# Tuning a nanobody against a DUF4222 domain-containing protein

The target was a DUF4222 domain-containing protein, or possibly just one domain of it. The modelled site covered a group of strands and their neighbouring loops, where hydrophobic side chains sat among polar ones.

Target sequence: MNKTNLSNQTTERNQPEFLVGDVVVLTKECRTFKSNDLFEVKNKTLTRLWTIKSENHLILVSSKEIRTATVAELNAKRRLTSAEQALAEVS

Starting nanobody (VHH): EVQLLESGGGLVQPGGSLRLSCAASGFTKGDYLLSWVRQAPGKGPEWVSGIESSNGNTYYADSVKGRFTISRDNSKNTLYLQMNSLRAEDTAVYYCAKVNLSPDSNSRDYRGQGTLVTVSS

Backbone model:
Amino acid sequence: MNKTNLSNQTTERNQPEFLVGDVVVLTKECRTFKSNDLFEVKNKTLTRLWTIKSENHLILVSSKEIRTATVAELNAKRRLTSAEQALAEVS
Amino acid sequence: EVQLLESGGGLVQPGGSLRLSCAASGFTKGDYLLSWVRQAPGKGPEWVSGIESSNGNTYYADSVKGRFTISRDNSKNTLYLQMNSLRAEDTAVYYCAKVNLSPDSNSRDYRGQGTLVTVSS
Repeated sequence: MNKTNLSNQTTERNQPEFLVGDVVVLTKECRTFKSNDLFEVKNKTLTRLWTIKSENHLILVSSKEIRTATVAELNAKRRLTSAEQALAEVS
Repeated sequence: EVQLLESGGGLVQPGGSLRLSCAASGFTKGDYLLSWVRQAPGKGPEWVSGIESSNGNTYYADSVKGRFTISRDNSKNTLYLQMNSLRAEDTAVYYCAKVNLSPDSNSRDYRGQGTLVTVSS
């Protein structure tokens, strides 16, 4: 049982953070651009950047500047605040 | 083969202006984004602006919107970045880049060697 846990950690370290077609939103770490759009990941670009596209924007961001959209955000078709996420869970 | 060469960097005071140029050659047909990406000392790369090959649409980081203008002269195969109202935080090496947008392309992205912009009193 002990060796199984080590192999899982190794596999996790080698996996890409995002896949083409993933739906993402900008995080608080993204200080260069403000938008509540849902973005689609189009490509990994220039080593450490991701090309992402929404209806309104086409931008390049680092991994820390995006995260996968939640189900509530997919349903709302935009990024939600923590308060809005909490309200969606109650509904 | 795709080659990109930036020029126009230099030392400028806050509030000043510079125009960066990127001479491009070896472009193939396809869907791509021409971009400016900058890297300040000790920081990771930061995207600045881009222009799409297919439709000419332009995009800007919020930090530069209203101050920087990207443009392209297709007859000279040259990309420009007009930088106005420069601030100390704009200090960086600026790279011109060709970013492939086609999913079936075997083309890699290309980046020039960069041109240094220093904004200081």

All structures and binding effects here came from computational prediction, and none from a lab measurement. Numbering is sequential along each chain, with no antibody scheme applied, and every mutation was in the binder.

At the start, the binder's Leu33 (CDR1), Glu52 and Tyr59 (CDR2), and Leu101 (CDR3) gathered around target Leu58. Other CDR3 residues met target Thr45 and Leu46, while the framework covered target Leu49, Ile59, Leu60 and the loop from Thr32 to Lys34.

## Step 1: p.Asn100Asp

With p.Asn100Asp in place, predicted binding was weaker than for the starting design. In CDR3, Asn100 had only grazed target Asn43. Aspartate has nearly the same shape but adds a negative charge. The variant could not be placed reliably, so there were no contacts to explain the loss, and the starting design stayed.

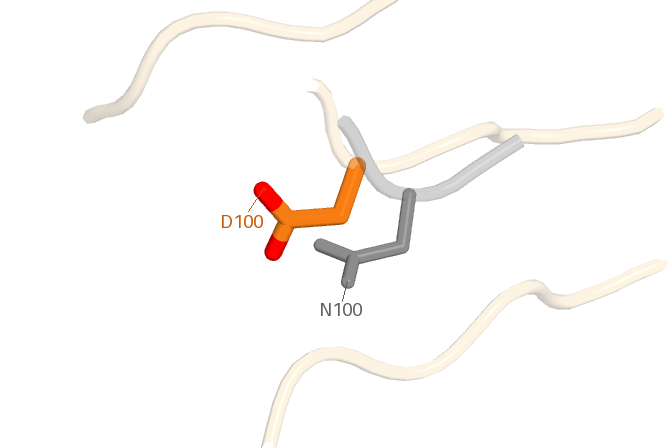
The p.Asn100Asp site, with the old side chain gray and the new one orange; target residues, blue in close-ups, are too distant to appear here. Only one of the repeated predictions is pictured each time, with dashes for its possible hydrogen bonds; the discussion ignores those that don't recur across predictions.

## Step 2: p.Leu33Tyr

If p.Leu33Tyr went ahead, the prediction said, the starting design would be outperformed as a binder. Leu33 in CDR1 had rested against target Leu58. Tyrosine kept that contact, reached target Leu60 and hydrogen-bonded to the Leu58 backbone. A ring tipped with a hydroxyl plausibly suited a strand offering both greasy side chains and an available backbone group.

Elsewhere, binder Glu52 gained a salt bridge to target Lys53 and binder Asp109 a hydrogen bond to target Asn43, while binder Ala97 lost touch with target Leu46. This became the best design so far, and Tyr33 was carried forward.

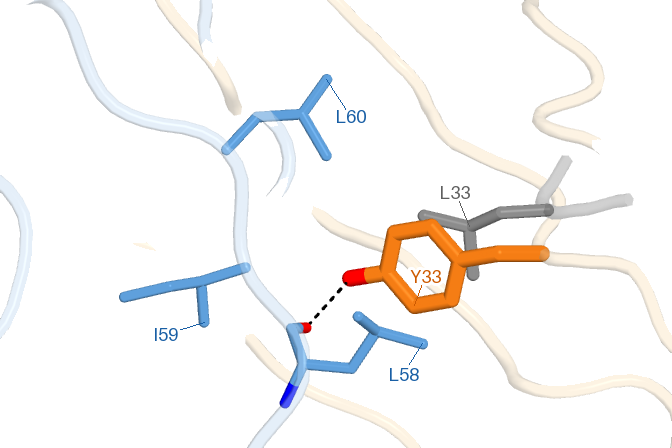
The p.Leu33Tyr mutation beside target Leu58, Ile59 and Leu60.

## Step 3: p.Glu52Phe and p.Val99Gln

Here's my read on p.Glu52Phe with p.Val99Gln: a large predicted loss in affinity. Glu52 in CDR2 had paired with target Lys53 and leaned on Leu58, while Val99 in CDR3 had touched target Thr51. No dependable pose emerged. Phenylalanine cannot form that salt bridge, and glutamine is longer and more polar than valine, so either could have been responsible. Both were dropped.

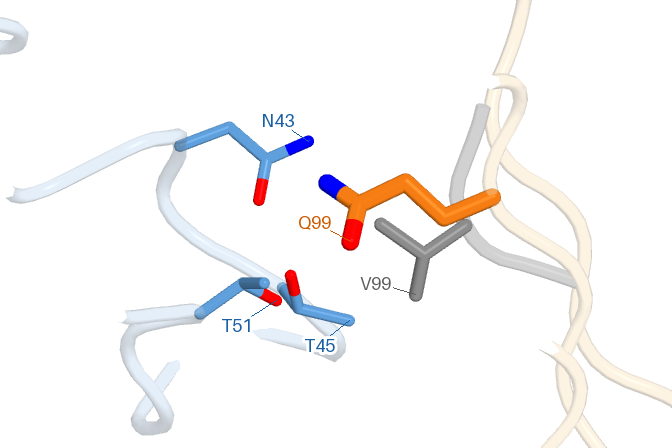
The p.Val99Gln mutation near target Asn43, Thr45 and Thr51, with the variant laid onto the earlier pose.

## Step 4: p.Tyr33Phe

With p.Tyr33Phe in place, modelled binding was weaker than for the best design so far. The ring still lay against target Leu58 and Leu60, but the hydrogen bond to the Leu58 backbone disappeared. A new contact between binder Ala61 and target Thr32 did not compensate. Since only the hydroxyl had been removed, this was good evidence that its bond mattered. Tyr33 stayed.

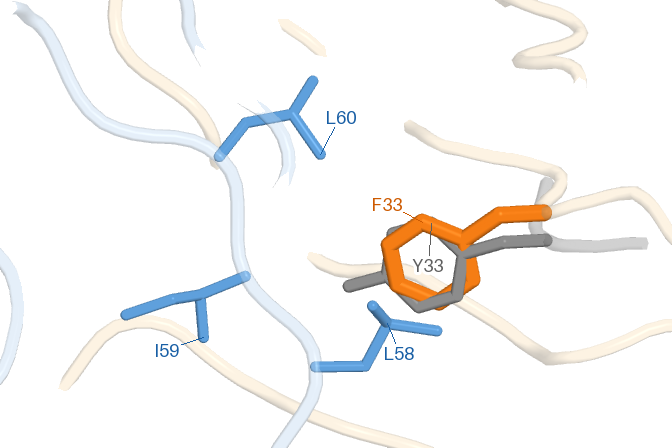
The p.Tyr33Phe mutation with target Leu58, Ile59 and Leu60.

## Step 5: p.Asp109Leu

If p.Asp109Leu went ahead, the best design so far was expected to remain the better binder. Asp109 in CDR3 had hydrogen-bonded to target Asn43, whereas leucine settled against target Thr45 and Leu46. Nonpolar contact apparently could not replace the polar interaction on this mixed surface, and Asp109 was retained.

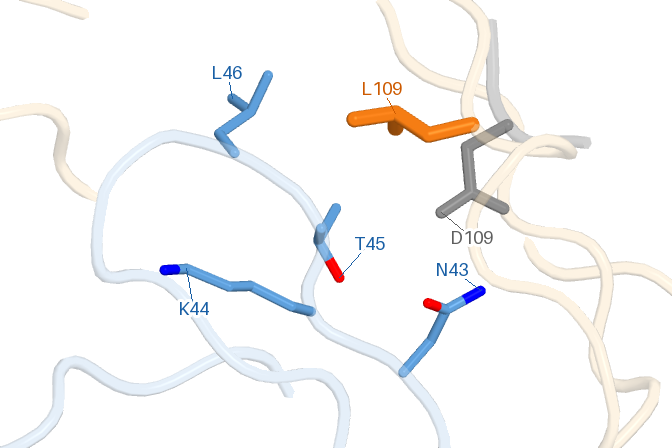
The p.Asp109Leu mutation alongside target Asn43, Lys44, Thr45 and Leu46.

## Step 6: p.Tyr33Thr and p.Ser35Val

My read on p.Tyr33Thr with p.Ser35Val: a loss in computed affinity. Of Tyr33's interactions, the short threonine kept only the packing against target Leu58. Also in CDR1, Val35 made real contact with target Leu60, which serine had merely brushed. Binder Ala97 regained target Leu46, but binder Asp109 lost its bond to target Asn43. The added packing seemed too little to offset what was lost, and neither mutation was kept.

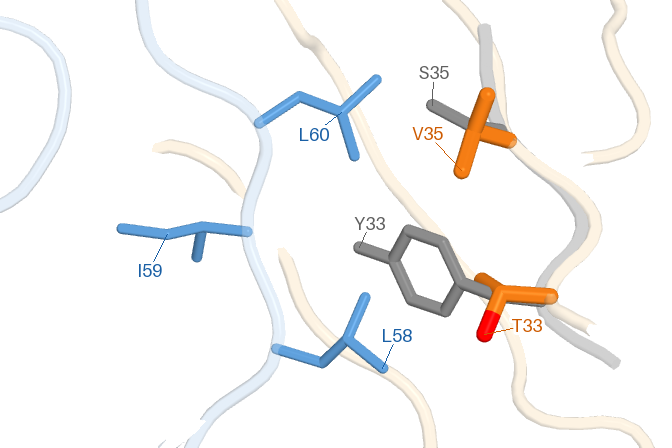
The p.Tyr33Thr and p.Ser35Val mutations near target Leu58, Ile59 and Leu60.

## Step 7: p.Val99Ser

With p.Val99Ser in place, predicted binding was about the same as for the best design so far. Valine's packing against target Thr51 gave way to a hydrogen bond with the same residue. Threonine offers both a methyl and a hydroxyl, which may explain the even trade. Val99 was left in place.

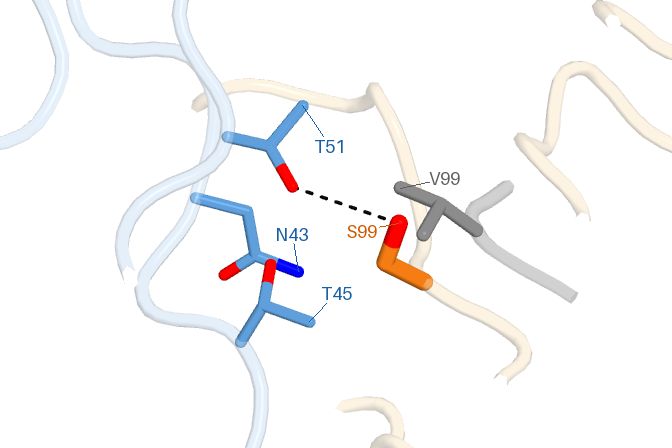
The p.Val99Ser mutation with target Asn43, Thr45 and Thr51.

## Step 8: p.Tyr33Leu and p.Glu52Arg

If p.Tyr33Leu and p.Glu52Arg went ahead, the best design so far was predicted to be by far the better binder. The variant's position on the target was uncertain. Returning to leucine removed the hydroxyl that had suited the target's Leu58 backbone, and arginine put a positive charge where glutamate had paired with target Lys53. Repulsion was plausible, though arginine was never tested alone. The pair was discarded.

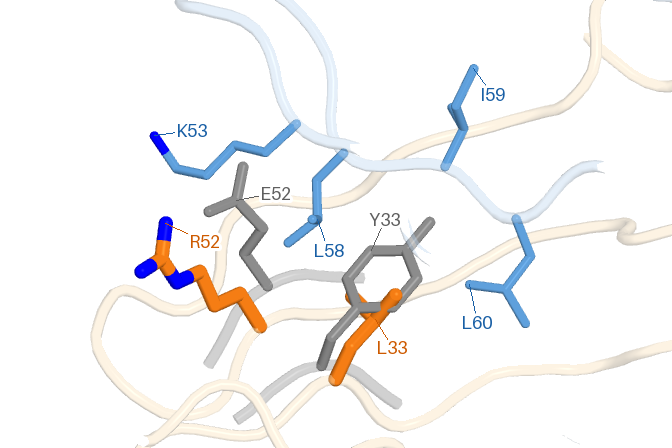
The p.Tyr33Leu and p.Glu52Arg mutations with target Lys53, Leu58, Ile59 and Leu60.

## Step 9: p.Tyr33Trp and p.Ser35Asp

Here's how I read p.Tyr33Trp with p.Ser35Asp: a steep drop in predicted affinity. Tyr33 had fitted against target Leu58 and Leu60, with Ser35 just reaching the latter. No trustworthy complex was obtained. A bulkier ring and a charge beside a hydrophobic patch were both reasonable suspects, and neither was carried forward.

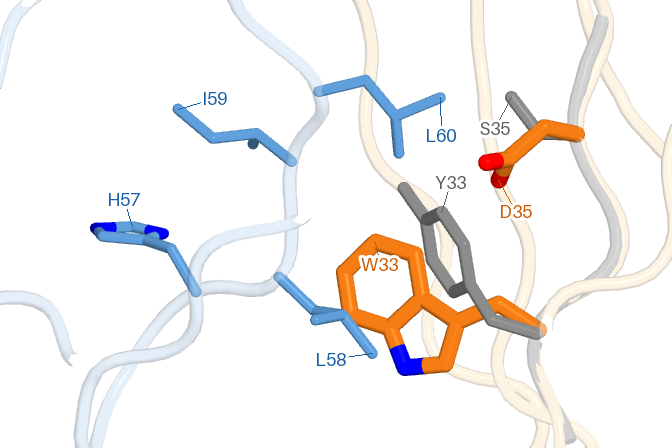
The p.Tyr33Trp and p.Ser35Asp variant laid onto the earlier pose, beside target His57, Leu58, Ile59 and Leu60.

## Step 10: p.Tyr33Trp

With only p.Tyr33Trp in place, computed binding was far weaker than for the best design so far. Again the binder could not be placed reliably, so tryptophan was enough to do the damage without Asp35. Its larger ring system probably could not reproduce tyrosine's fit and backbone bond at target Leu58. Tyr33 remained.

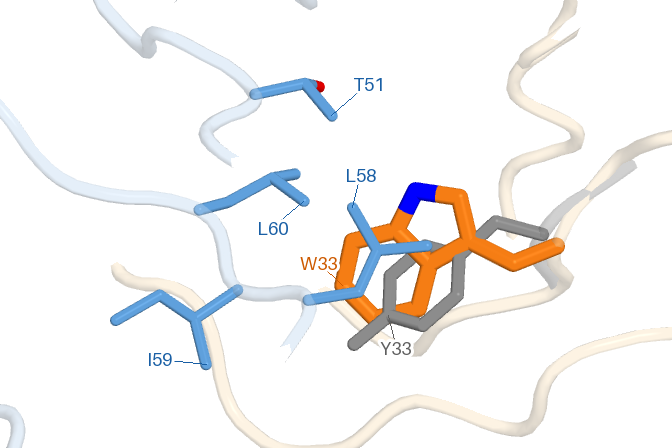
The p.Tyr33Trp variant laid onto the earlier pose, with target Thr51, Leu58, Ile59 and Leu60.

## Step 11: p.Tyr33Val and p.Tyr59Ser

If p.Tyr33Val and p.Tyr59Ser went ahead, the best design so far was expected to bind much better than the variant. Both binder tyrosines had contacted target Leu58, with Tyr59 also lying against target His57. Shrinking both likely stripped away much of that packing, although there was no credible pose to confirm it. The tyrosines were retained.

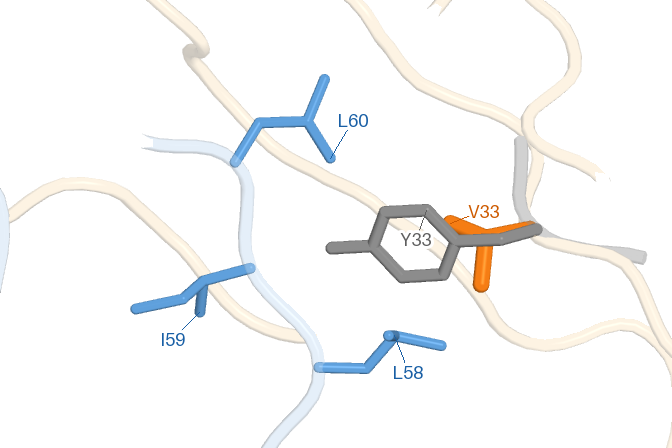
The p.Tyr33Val mutation near target Leu58, Ile59 and Leu60, with the variant overlaid on the earlier pose.

## Step 12: p.Val99Pro

My read on p.Val99Pro: a large loss in modelled affinity. Val99 had sat against target Thr51, while the proline variant had no well-defined placement. Serine had been tolerated here, so losing valine's packing was an unlikely explanation. Proline restricts the backbone and lacks an amide hydrogen, and it may have distorted CDR3. It was rejected.

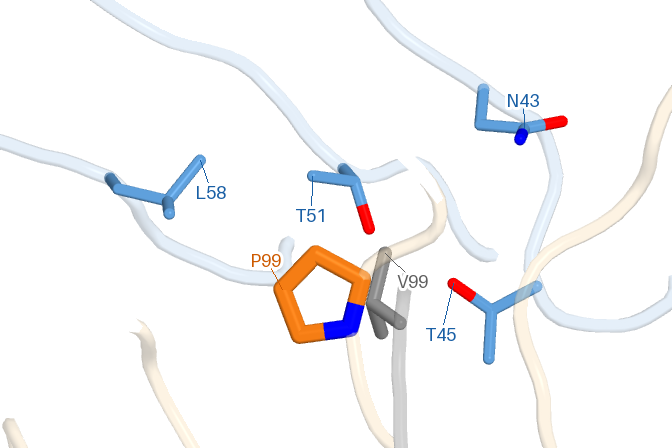
The p.Val99Pro mutation with target Asn43, Thr45, Thr51 and Leu58.

## Step 13: p.Val99Lys and p.Asn100Glu

With p.Val99Lys and p.Asn100Glu in place, predicted binding was far weaker than for the best design so far. The binder adopted a different pose. Where Val99 had met target Thr51, Lys99 touched target Leu49 and formed a salt bridge with target Glu65. Glu100 had no lasting contact, where asparagine had skimmed target Asn43. The new salt bridge thus belonged to a poorer overall arrangement, and both mutations were dropped.

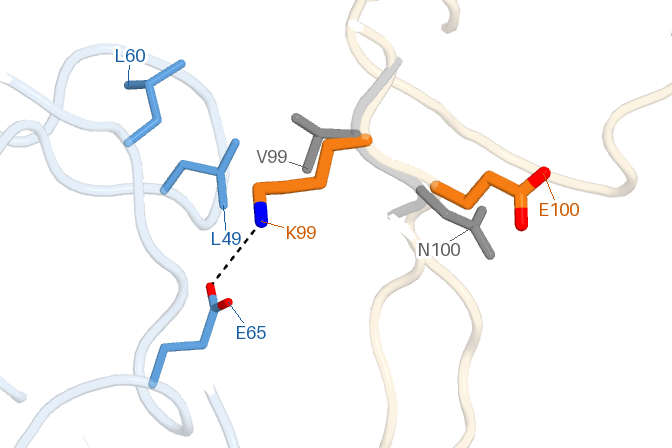
The p.Val99Lys and p.Asn100Glu mutations with target Leu49, Leu60 and Glu65, the old binder laid onto the new pose.

## Step 14: p.Tyr59Lys

If p.Tyr59Lys went ahead, the prediction left the best design so far as much the better binder. Tyr59 had presented a broad ring to target His57 and Leu58, and a flexible, charged lysine was probably a poor substitute. No reliable pose was found, but this single mutation showed that position 59 was sensitive in its own right. Tyr59 stayed.

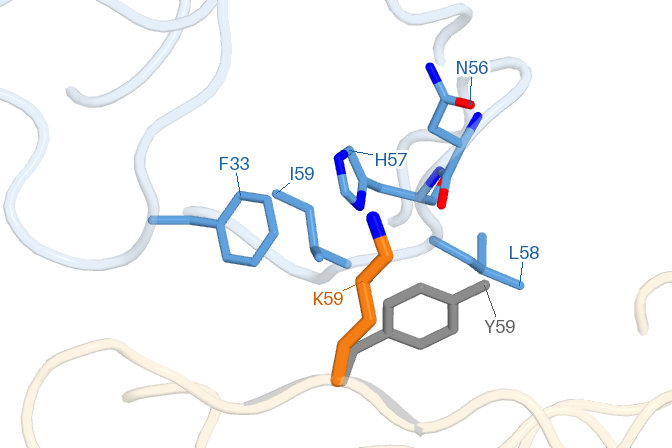
The p.Tyr59Lys variant laid onto the earlier pose, near target Phe33, Asn56, His57, Leu58 and Ile59.

## Step 15: p.Tyr33Ile and p.Tyr59Arg

Here's my read on p.Tyr33Ile with p.Tyr59Arg: a heavy loss in expected affinity. Both binder rings around target Leu58 were gone, and the complex could not be modelled with confidence. Isoleucine has no hydroxyl, and arginine, like lysine, put a charge at position 59. Their separate effects were unresolved, and neither was kept.

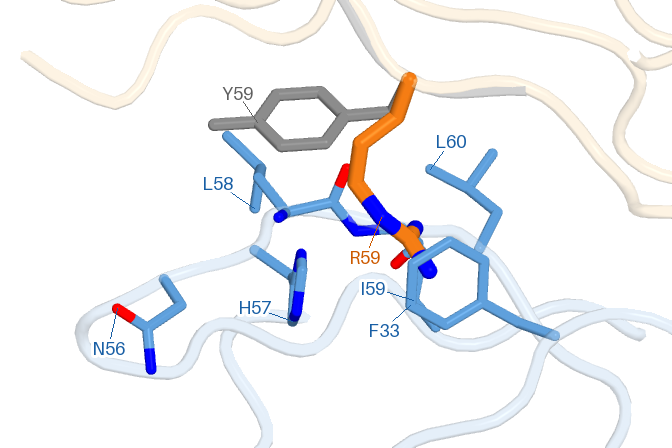
The p.Tyr59Arg mutation near target Phe33 and Asn56 through Leu60, with the variant laid onto the earlier pose.

## Step 16: p.Gly30Ser and p.Asn100Asp

With p.Gly30Ser and p.Asn100Asp in place, predicted binding was stronger than for the best design so far. Position 30 in CDR1 had no steady target contact before or after. Asp100 made a backbone hydrogen bond to target Asn43, which asparagine had hardly reached, while binder Glu52 lost its salt bridge to target Lys53.

The same p.Asn100Asp had hurt in step 1, without Tyr33 or Ser30. Serine might have steadied CDR1, or aspartate might have behaved differently in this background, so neither could take sole credit. Both were carried forward.

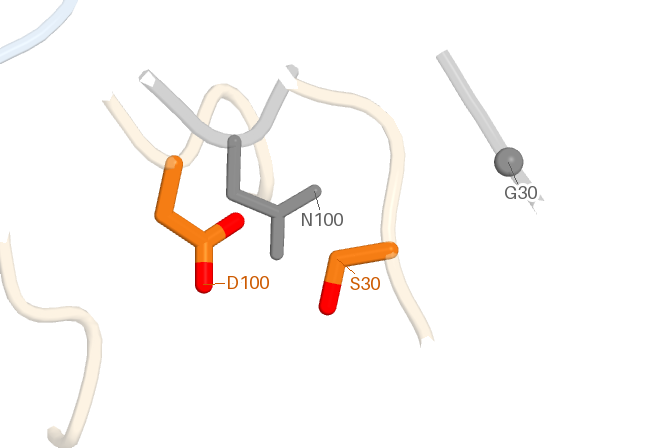
The p.Asn100Asp and p.Gly30Ser mutations, with no target residue close enough to be drawn.

## Step 17: p.Asp100Tyr and p.Asp109Val

If p.Asp100Tyr and p.Asp109Val went ahead, the best design so far was predicted to remain the better binder by a wide margin. Tyr100 only brushed target Asn43, losing the backbone hydrogen bond. In the parent design, Asp109 had contacted target Thr45 and Leu46 and bonded to the Leu46 backbone, whereas valine kept just the Thr45 contact. CDR3 seemed to need these polar attachments, though the blame could not be divided. Both aspartates stayed.

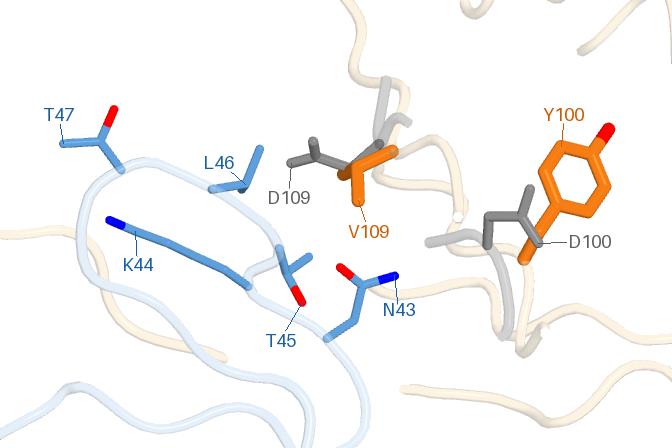
The p.Asp109Val and p.Asp100Tyr mutations with target Asn43, Lys44, Thr45, Leu46 and Thr47.

## The overall best design

The design from step 16 came out on top, carrying p.Gly30Ser, p.Leu33Tyr and p.Asn100Asp. It was predicted to bind far better than the start, with moderate confidence in the modelled interface.

Final sequence: EVQLLESGGGLVQPGGSLRLSCAASGFTKSDYYLSWVRQAPGKGPEWVSGIESSNGNTYYADSVKGRFTISRDNSKNTLYLQMNSLRAEDTAVYYCAKVDLSPDSNSRDYRGQGTLVTVSS

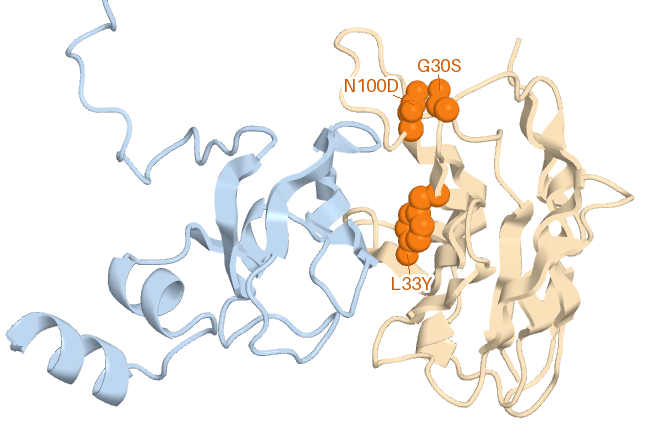
The whole final complex, with the target pale blue, the binder pale orange and side chains that differ from the start as orange spheres.

## What this target wants from a binder

The predictions favored tyrosines at binder positions 33 and 59, covering the target from His57 to Leu60, with Tyr33 also bonding to the Leu58 backbone. Binder Glu52 sat alongside them, although its salt bridge appeared dispensable. In CDR3, they favored valine or serine at 99 facing target Thr51, and aspartate at 109 beside target Thr45 and Leu46. Aspartate at 100 was favored in the company of binder Ser30 and Tyr33.

The framework also carried part of the interface, though it was never varied. Its Val37, Pro45, Trp47 and Arg111 together covered target Leu46, Leu49, Ile59 and Leu60, and its Asp62 hydrogen-bonded to the backbone of target Thr32 and Lys34.

In the binder, the predictions argued against removing the hydroxyl or enlarging the ring at 33, and against lysine at 59, proline at 99 and leucine at 109. Aspartate at 35, phenylalanine or arginine at 52, and longer side chains at 99 and 100 also looked risky, but that evidence came only from paired mutations.